A binder for this site has to settle on a mostly helical surface where aliphatic and aromatic side chains lie among charged ones. Covering the greasy groups pays, but burying a charge or a hydroxyl without a partner costs energy. The target is a core-binding (CB) domain-containing protein from Pseudonocardia, possibly just one domain of it, and the binder is a 73-residue minibinder. All structures and binding effects here are computed rather than measured, so they may be mistaken.

Target sequence: MNITGTTLGPFVAWLVTRERDEQTRRRHRMVVEHYLVWCRTERVPRHERRARYLAVPPGGITGDHAAEALERFDEFRRIQALTEVADR

Starting binder: NSLIFVFRVFAEENGDEEMLRLVLRVERRLARIEDPAERRRVRRRAERRFFRLMKRRNPEFYRALRAELAAAQ

In silico complex, binder last:
Amino acid sequence: MNITGTTLGPFVAWLVTRERDEQTRRRHRMVVEHYLVWCRTERVPRHERRARYLAVPPGGITGDHAAEALERFDEFRRIQALTEVADR
Amino acid sequence: NSLIFVFRVFAEENGDEEMLRLVLRVERRLARIEDPAERRRVRRRAERRFFRLMKRRNPEFYRALRAELAAAQ
Repeated sequence: MNITGTTLGPFVAWLVTRERDEQTRRRHRMVVEHYLVWCRTERVPRHERRARYLAVPPGGITGDHAAEALERFDEFRRIQALTEVADR
Repeated sequence: NSLIFVFRVFAEENGDEEMLRLVLRVERRLARIEDPAERRRVRRRAERRFFRLMKRRNPEFYRALRAELAAAQ
């Protein structure tokens, strides 16, 4: 089961509005997907997750690429949170 | 886990006032629905409507969006 499905879909959809380059979007999606699974399996304290993930990036992805993807994800999360508050 | 905010961002960036009004109307309606199951049904119906509208107005953006959502599944 894709445990990232409820968050990943909206993120990649939003990313189309921010990033025109398809390769860059694919790279961001792969990092964020991996990060979300990693957070579930590694039981890392919430405030340490970003730093510890970036310290040991997955193979084939530079630390800079991982940091860029997570920065986009943080931006998305802020926008999503504001929208969900308005829906209440 | 709503795509409605994506349609809002799209409408705002393109200056599409008609689409923006529709998105805001849907958002206000969803805010009044307390039953989560009904809210999801109404949201999905609205999303289908917005996809059809976007396909008409910006096919290239529509295709990119559909491709990214499929890849994320």

The starting design has no reliably modelled position on the target, and it serves as the running best at the outset. Every swap is in the binder, and each variant is made from the running best and compared with it.

With p.Val6His/p.Ala71Ser, computed binding goes down. Both swaps make a nonpolar side chain more polar, one in helix 1 and one in helix 4. Neither parent nor variant docks convincingly, so there are no trustworthy contacts to explain the drop. The start remains the running best.

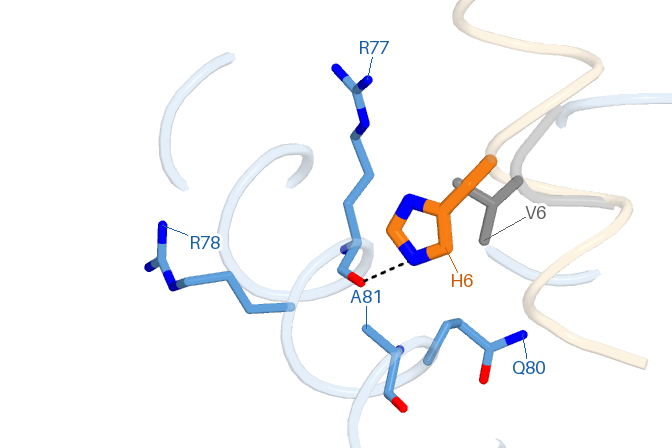
p.Val6His near target Arg77, Arg78, Gln80 and Ala81, with the old binder laid onto the new pose; in the close-ups, old side chains are gray, new ones orange and target residues blue. Throughout, dashed lines are the polar contacts of just the one model drawn; the discussion ignores those that don't recur across predictions.

The variant p.Val6Thr/p.Glu27Val/p.Ala70Glu makes the modelled interaction weaker. Threonine keeps valine's branched shape but adds a hydroxyl, while helix 2 loses an acid and helix 4 gains one. The placement is still uncertain, leaving the cause open, and the swaps are dropped.

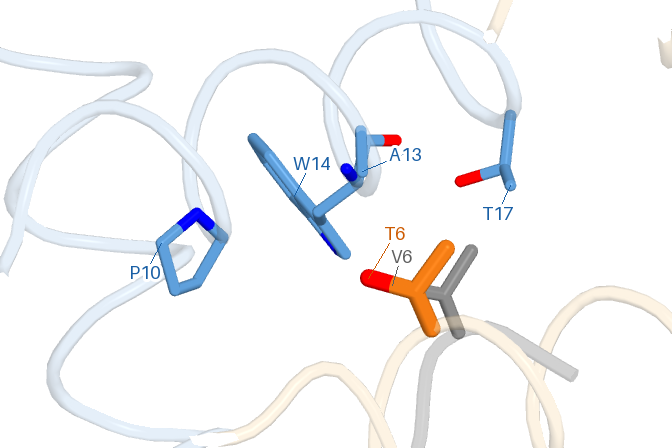
p.Val6Thr with target Pro10, Ala13, Trp14 and Thr17.

For p.Phe10Tyr/p.Glu27Gln/p.Ala31Val, computed binding goes up sharply. A well-defined complex now appears. In helix 2, binder Gln27 hydrogen-bonds to the backbone of target Thr83, and binder Val31 rests against target Val85. In helix 1, binder Tyr10 only brushes target Thr17.

Glutamine can donate a hydrogen bond to a backbone carbonyl, which charged glutamate cannot, and valine offers more nonpolar surface than alanine. Both are plausible reasons for the gain, though the swaps arrive together and their shares are unknown. All three carry forward into the new running best.

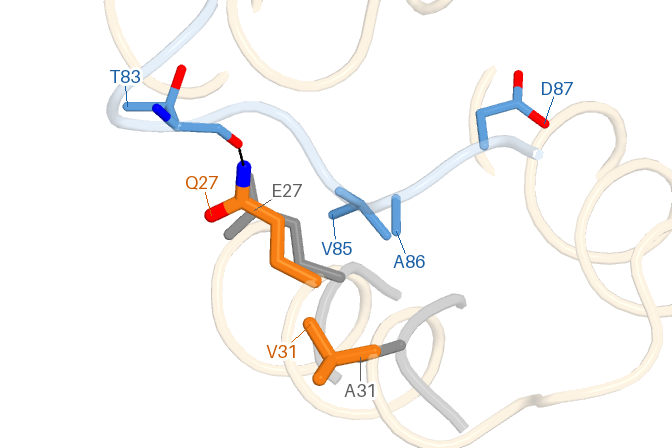
p.Ala31Val and p.Glu27Gln with target Thr83, Val85, Ala86 and Asp87.

Next comes p.Arg8Lys/p.Val9Phe/p.Pro36Phe, and the modelled interaction gets much weaker. In the running best, binder Arg8 lies against target Thr83 and binder Val9 against target Thr17, while binder Pro36 has no lasting partner. The variant no longer docks reliably. A rigid phenyl ring may fit poorly where valine sat, but the other swaps could also be responsible. None is kept.

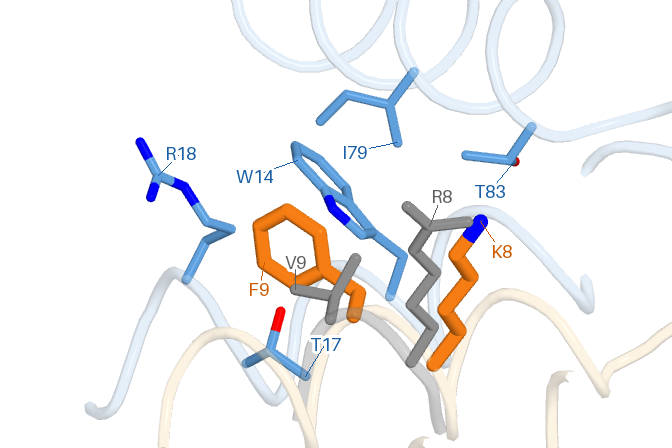
p.Val9Phe and p.Arg8Lys with target Trp14, Thr17, Arg18, Ile79 and Thr83.

Computed binding falls steeply with p.Pro36Gln/p.Arg39Met/p.Glu68Arg, and the placement becomes uncertain. Binder Glu68, in helix 4, had been lying against target Val12, Val16 and Arg25 and forming a salt bridge with that arginine. Reversing its charge would put two positive groups together, which makes it the likeliest culprit. The helix 3 positions had less to lose, since binder Arg39 only grazed target Asp87 and binder Pro36 made no consistent contact. The running best stands.

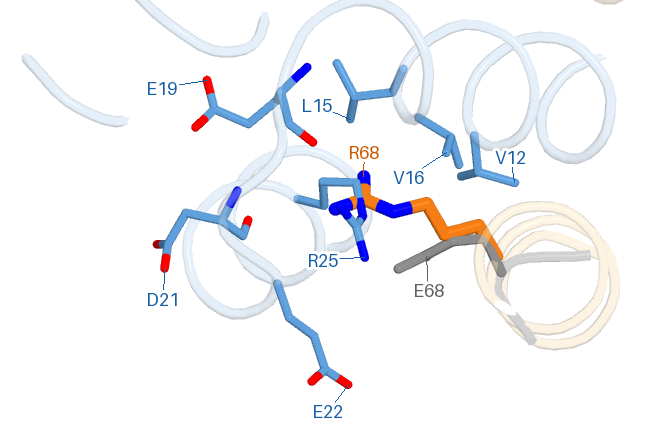
p.Glu68Arg with target Val12, Val16, Glu22 and Arg25, the variant laid onto the earlier design's pose.

Under p.Val9Glu/p.Gln27Tyr/p.Ala71Gln, the modelled interaction gets weaker. The complex stays well defined and even picks up contacts. Binder position 9 moves from target Thr17 to target Trp14 and Ile79, with a salt bridge to target Arg18. Binder Gln71 makes a backbone-mediated hydrogen bond with target Arg29, which alanine only skimmed, and binder Ser2 reaches target Asp87.

Against that, binder Tyr27 leans on target Ala86 and gives up the hydrogen bond to target Thr83, and binder Ala72 loses target Val12. These losses, perhaps with the cost of putting an acid beside nonpolar groups, seem to outweigh the gains. A new salt bridge does not guarantee a better design, and this variant is set aside.

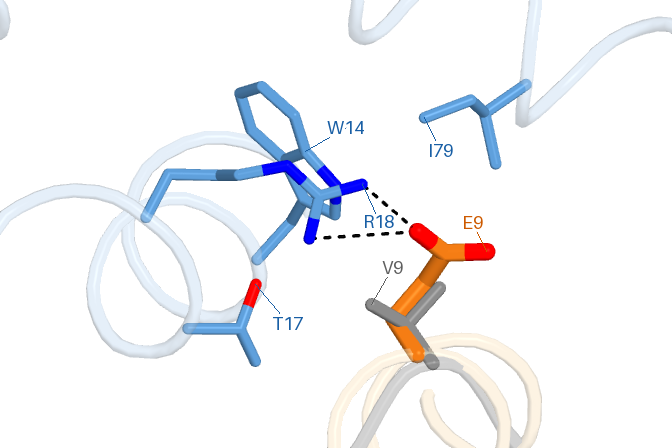
p.Val9Glu with target Trp14, Thr17, Arg18 and Ile79.

The pair p.Val23Ile/p.Val26Phe sends computed binding far down. Neither helix 2 position holds a contact with the target before or after, so the contacts do not explain the result. The larger side chains might disturb the binder's own packing. Both valines stay.

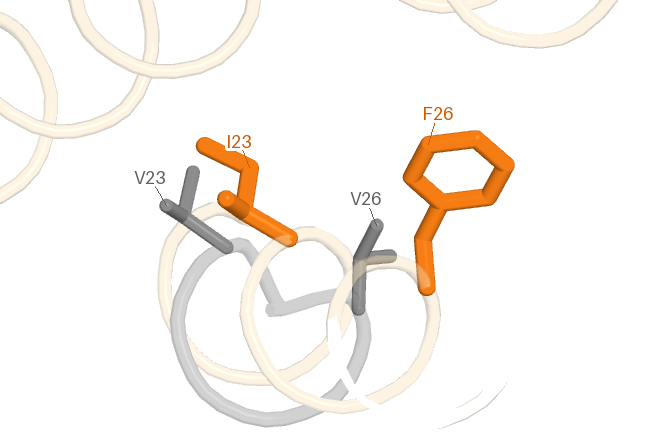
p.Val23Ile and p.Val26Phe, with no target residue close enough to be drawn.

With p.Phe5Tyr/p.Arg8Met, the modelled interaction becomes far weaker and no dependable pose remains. Binder Phe5 had nestled against target Trp14, Phe76 and Gln80, a largely aromatic patch where tyrosine's hydroxyl may find no partner. Methionine also removes the charge from binder position 8, beside target Thr83. Either swap could be the problem, and both are discarded.

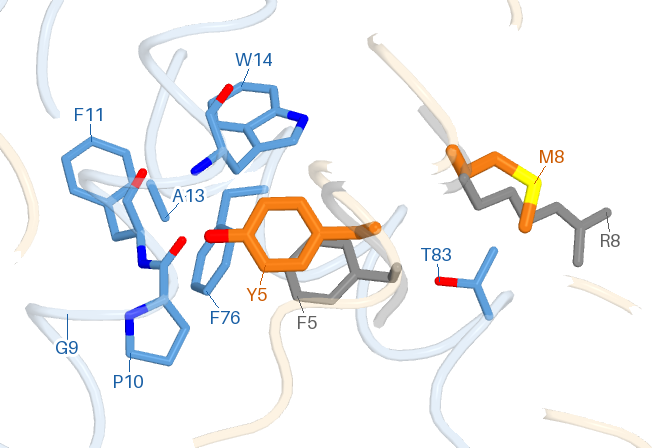
p.Phe5Tyr and p.Arg8Met with target Pro10, Trp14, Phe76 and Thr83, the variant laid onto the earlier design's pose.

A large drop in computed binding follows p.Asn1Phe/p.Ala64Trp/p.Ala71Asp. All three original residues touched the target only lightly: binder Asn1 at target Thr6 and Pro10, binder Ala64 at target Val16 and Arg25, and binder Ala71 at target Arg29. A light contact need not mean there is room for a ring, and aspartate is a poorer helix former than alanine. The variant has no settled pose in which to check these ideas, and it is not kept.

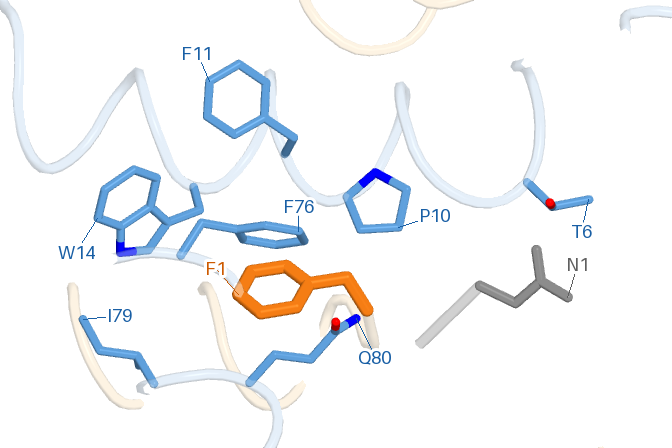
p.Asn1Phe with target Thr6, Pro10, Trp14 and Phe76, the variant laid onto the earlier design's pose.

The modelled interaction is also much weaker for p.Asn1Arg/p.Leu69Arg, which fails to dock convincingly. Binder Leu69 had covered target Gly9 and Ala13, a flat stretch of helix with no side chain able to offset a charge. Arginine probably suits that spot badly, although the new charge at the binder's N-terminus may contribute. The running best is unchanged.

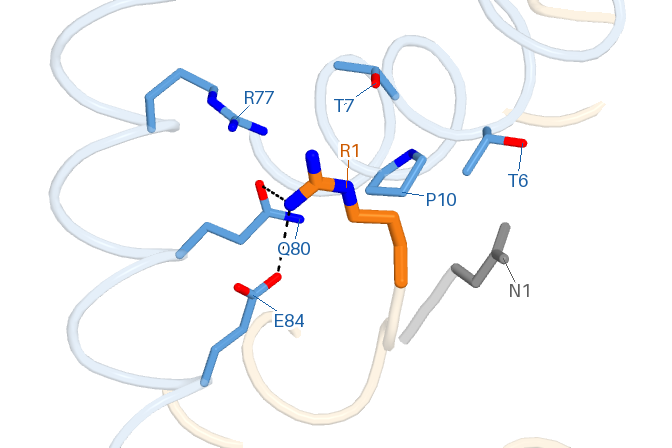
p.Asn1Arg with target Thr6, Pro10, Arg77, Gln80 and Glu84.

Introducing p.Phe5Leu/p.Pro36Tyr/p.Phe61Trp lowers computed binding greatly. Leucine stays hydrophobic but lacks the flat ring that binder Phe5 presented to target Trp14 and Phe76. Tryptophan enlarges binder Phe61, which had fitted against target Val16 and Thr17. Binder Pro36 has no steady target partner, though it may help shape helix 3. With the pose now unreliable, these effects cannot be separated, and nothing carries forward.

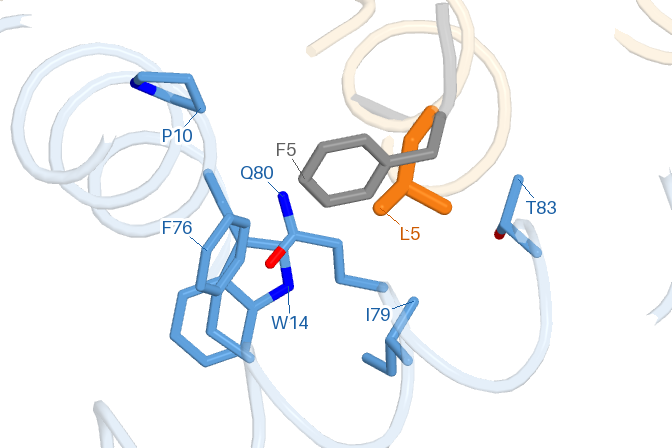
p.Phe5Leu with target Pro10, Trp14, Phe76, Ile79 and Gln80.

For p.Phe61Tyr/p.Ala64Phe, the modelled interaction gets a great deal weaker, again without a trustworthy placement. These binder positions are about a turn apart in helix 4, and both originally face target Val16, the phenylalanine closely and the alanine lightly. Adding a hydroxyl to one and a ring to the other may crowd that surface. The running best holds.

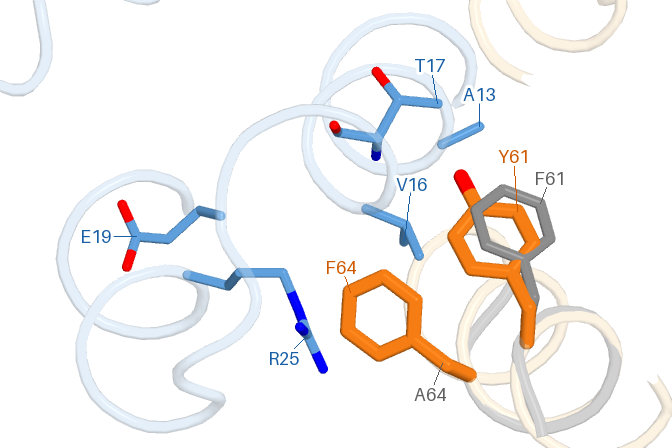
p.Phe61Tyr and p.Ala64Phe with target Ala13, Val16, Thr17 and Arg25, the variant laid onto the earlier design's pose.

Computed binding goes up with p.Phe5Trp/p.Arg39Leu. Binder Trp5 keeps phenylalanine's contacts with target Trp14, Phe76 and Gln80 and extends to target Ile79, Thr83 and Glu84. Binder position 39 stays peripheral, trading a faint touch on target Asp87 for faint ones on target Ala86 and Arg88. Elsewhere, binder Ala71 settles against target Arg29, and binder Leu69 loses target Ala13.

The broader indole ring appears to cover this patch more fully and is the likelier source of the gain, though it is not tested alone. Both swaps join the running best.

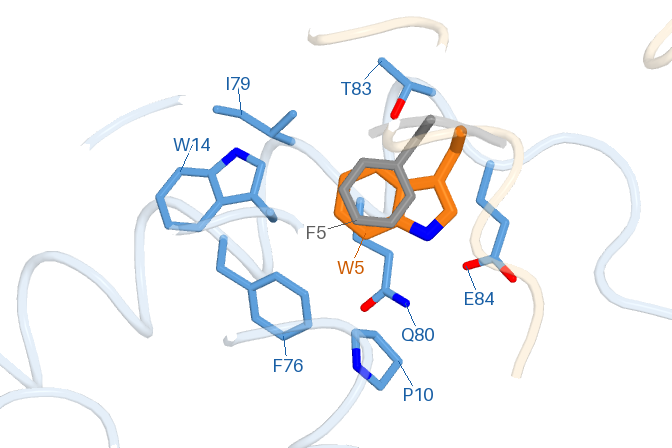
p.Phe5Trp with target Trp14, Phe76, Ile79, Gln80, Thr83 and Glu84.

The variant p.Trp5Phe/p.Val31Ala/p.Leu39Arg restores three starting residues, and the modelled interaction gets weaker. Binder Phe5 reaches only target Trp14, Phe76 and Thr83. Binder Ala31 merely brushes target Asp87, whereas valine had met target Val85 and made a backbone hydrogen bond with target Arg88. Binder Arg39 finds no stable partner.

Binder Leu69 regains target Ala13, but binder Gln27 loses its bond to target Thr83 despite being unchanged. This suggests that the contacts along the target's C-terminal stretch support one another. The reversions are not adopted.

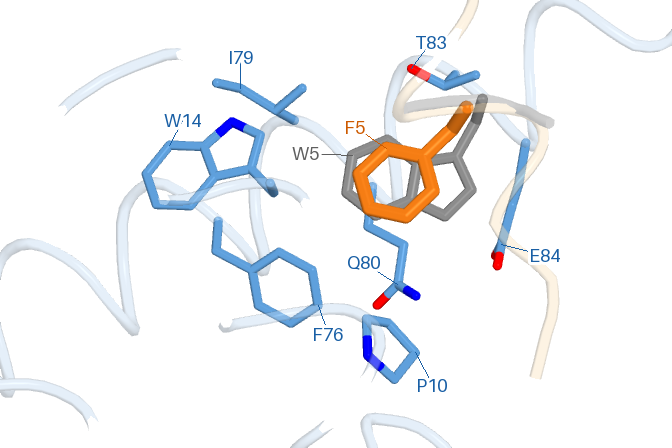
p.Trp5Phe with target Trp14, Phe76, Ile79, Gln80, Thr83 and Glu84.

With p.Asn1Gly/p.Ala46Glu, computed binding rises. The binder's first residue shifts its light contact from target Thr6 and Pro10 to target Glu84 and Asp87. Binder Leu3 gains target Ala13, while binder Ala71 eases away from target Arg29. Binder position 46, in helix 3, has no steady target contact in either form.

Glycine may let the N-terminus settle differently, and glutamate may stabilize an arginine-rich helix, but the contacts explain the gain only in part. This variant becomes the running best.

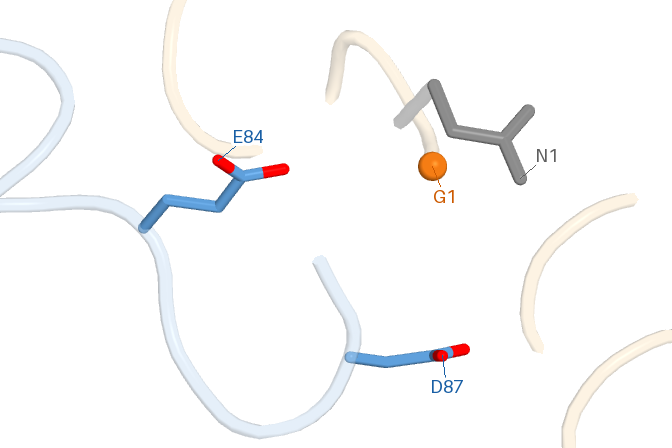
p.Asn1Gly with target Glu84 and Asp87.

The modelled interaction weakens drastically under p.Trp5Ser/p.Gln27Thr/p.Ala71Glu, and the docking becomes unreliable. Serine cannot cover the patch that binder Trp5 filled around target Trp14 and Phe76. Threonine is probably too short to replace binder Gln27 at the target Thr83 backbone and target Val85. Any attraction between binder Glu71 and target Arg29, which alanine only grazed, is evidently not enough to compensate. The swaps are dropped.

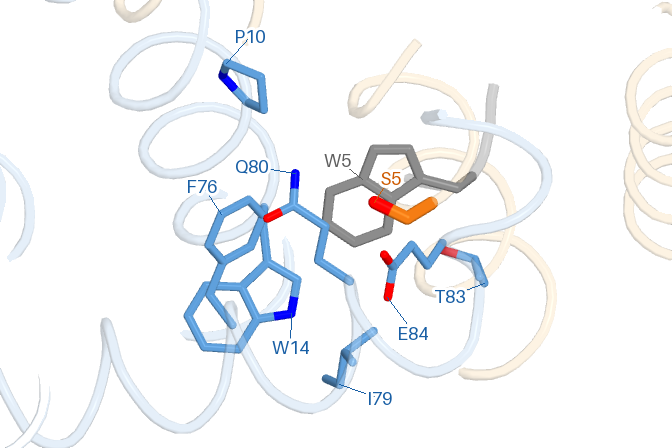
p.Trp5Ser with target Trp14, Phe76, Ile79, Gln80 and Thr83.

For p.Leu3Met/p.Val31Tyr/p.Leu65Trp, computed binding goes down heavily. Binder Leu3 had lain on target Pro10 and Ala13, binder Leu65 on that same alanine, and binder Val31 on target Val85. Longer or bulkier replacements may hold the binder away from these small nonpolar groups. The variant has no clear pose to show which swap matters, and the running best stays.

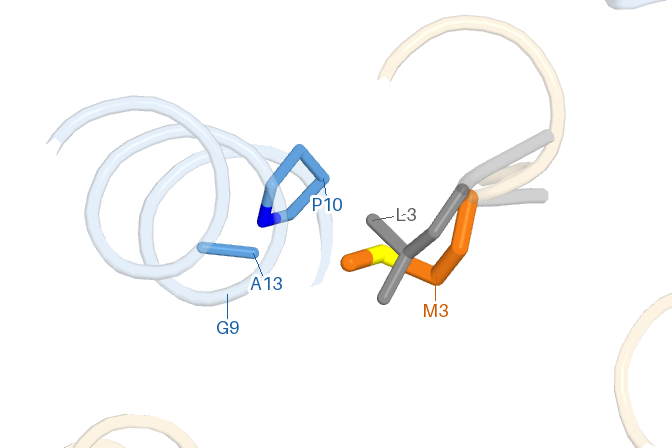
p.Leu3Met with target Gly9, Pro10 and Ala13.

The combination p.Val9Phe/p.Glu68Tyr leaves the modelled interaction much weaker and the placement in doubt. Binder Val9 had fitted against target Trp14 and Thr17, and phenylalanine there again accompanies a large loss. Tyrosine at binder position 68 might still cover target Val12 and Val16, but it cannot form glutamate's salt bridge with target Arg25. Neither swap is retained.

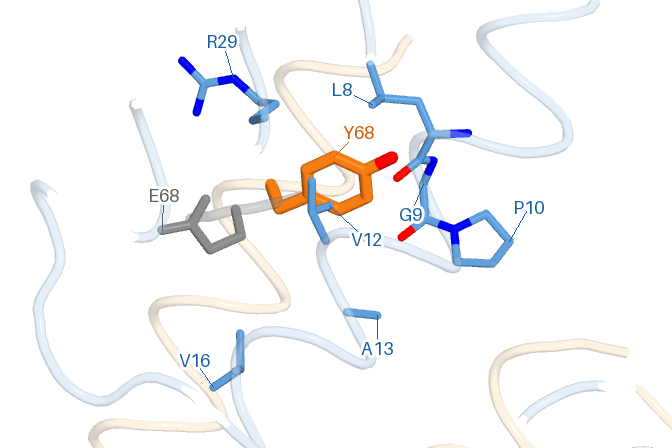
p.Glu68Tyr with target Leu8, Val12, Val16 and Arg29, the variant laid onto the earlier design's pose.

The best design overall carries p.Asn1Gly/p.Phe5Trp/p.Phe10Tyr/p.Glu27Gln/p.Ala31Val/p.Arg39Leu/p.Ala46Glu. Its computed binding is far stronger than that of the start, and its interface is predicted with confidence.

Final binder: GSLIWVFRVYAEENGDEEMLRLVLRVQRRLVRIEDPAELRRVRRREERRFFRLMKRRNPEFYRALRAELAAAQ

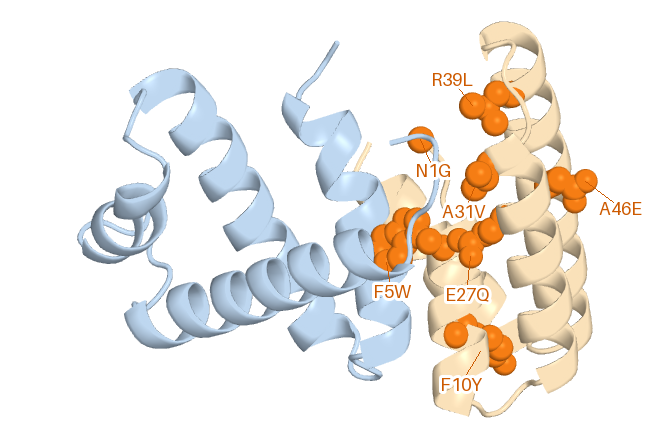
The whole final complex, with the target pale blue, the binder pale orange and the side chains that differ from the start as orange spheres.

The predictions favor a broad aromatic ring at binder position 5, with tryptophan in the best design, on the patch around target Trp14, Phe76 and Ile79. Along the target helix running from Leu8 to Thr17, they favor closely fitting nonpolar side chains: binder Leu3, Val6 and Val9 from one side, and binder Phe61, Leu65, Leu69 and Ala72 from helix 4. At the target's C-terminal stretch, they favor a hydrogen-bond donor with the reach of binder Gln27 for the target Thr83 backbone, and a compact hydrophobe like binder Val31 for target Val85.

Complementary charges complete the modelled interface. Binder Glu68 pairs with target Arg25, and both variants replacing it fare badly. Binder Glu13, Glu60 and Arg43 pair with target Arg18, Arg20 and Asp87 respectively, though no variant tests them.

The predictions disfavor tyrosine, leucine or serine at binder position 5, extra bulk at binder positions 9, 61, 64 and 65, and positive charge at binder positions 68 and 69. They also suggest caution in replacing binder Val23, Val26 and Pro36, even though these make no steady contact with the target. Because every variant combines swaps, each of these preferences is an inference about the individual position.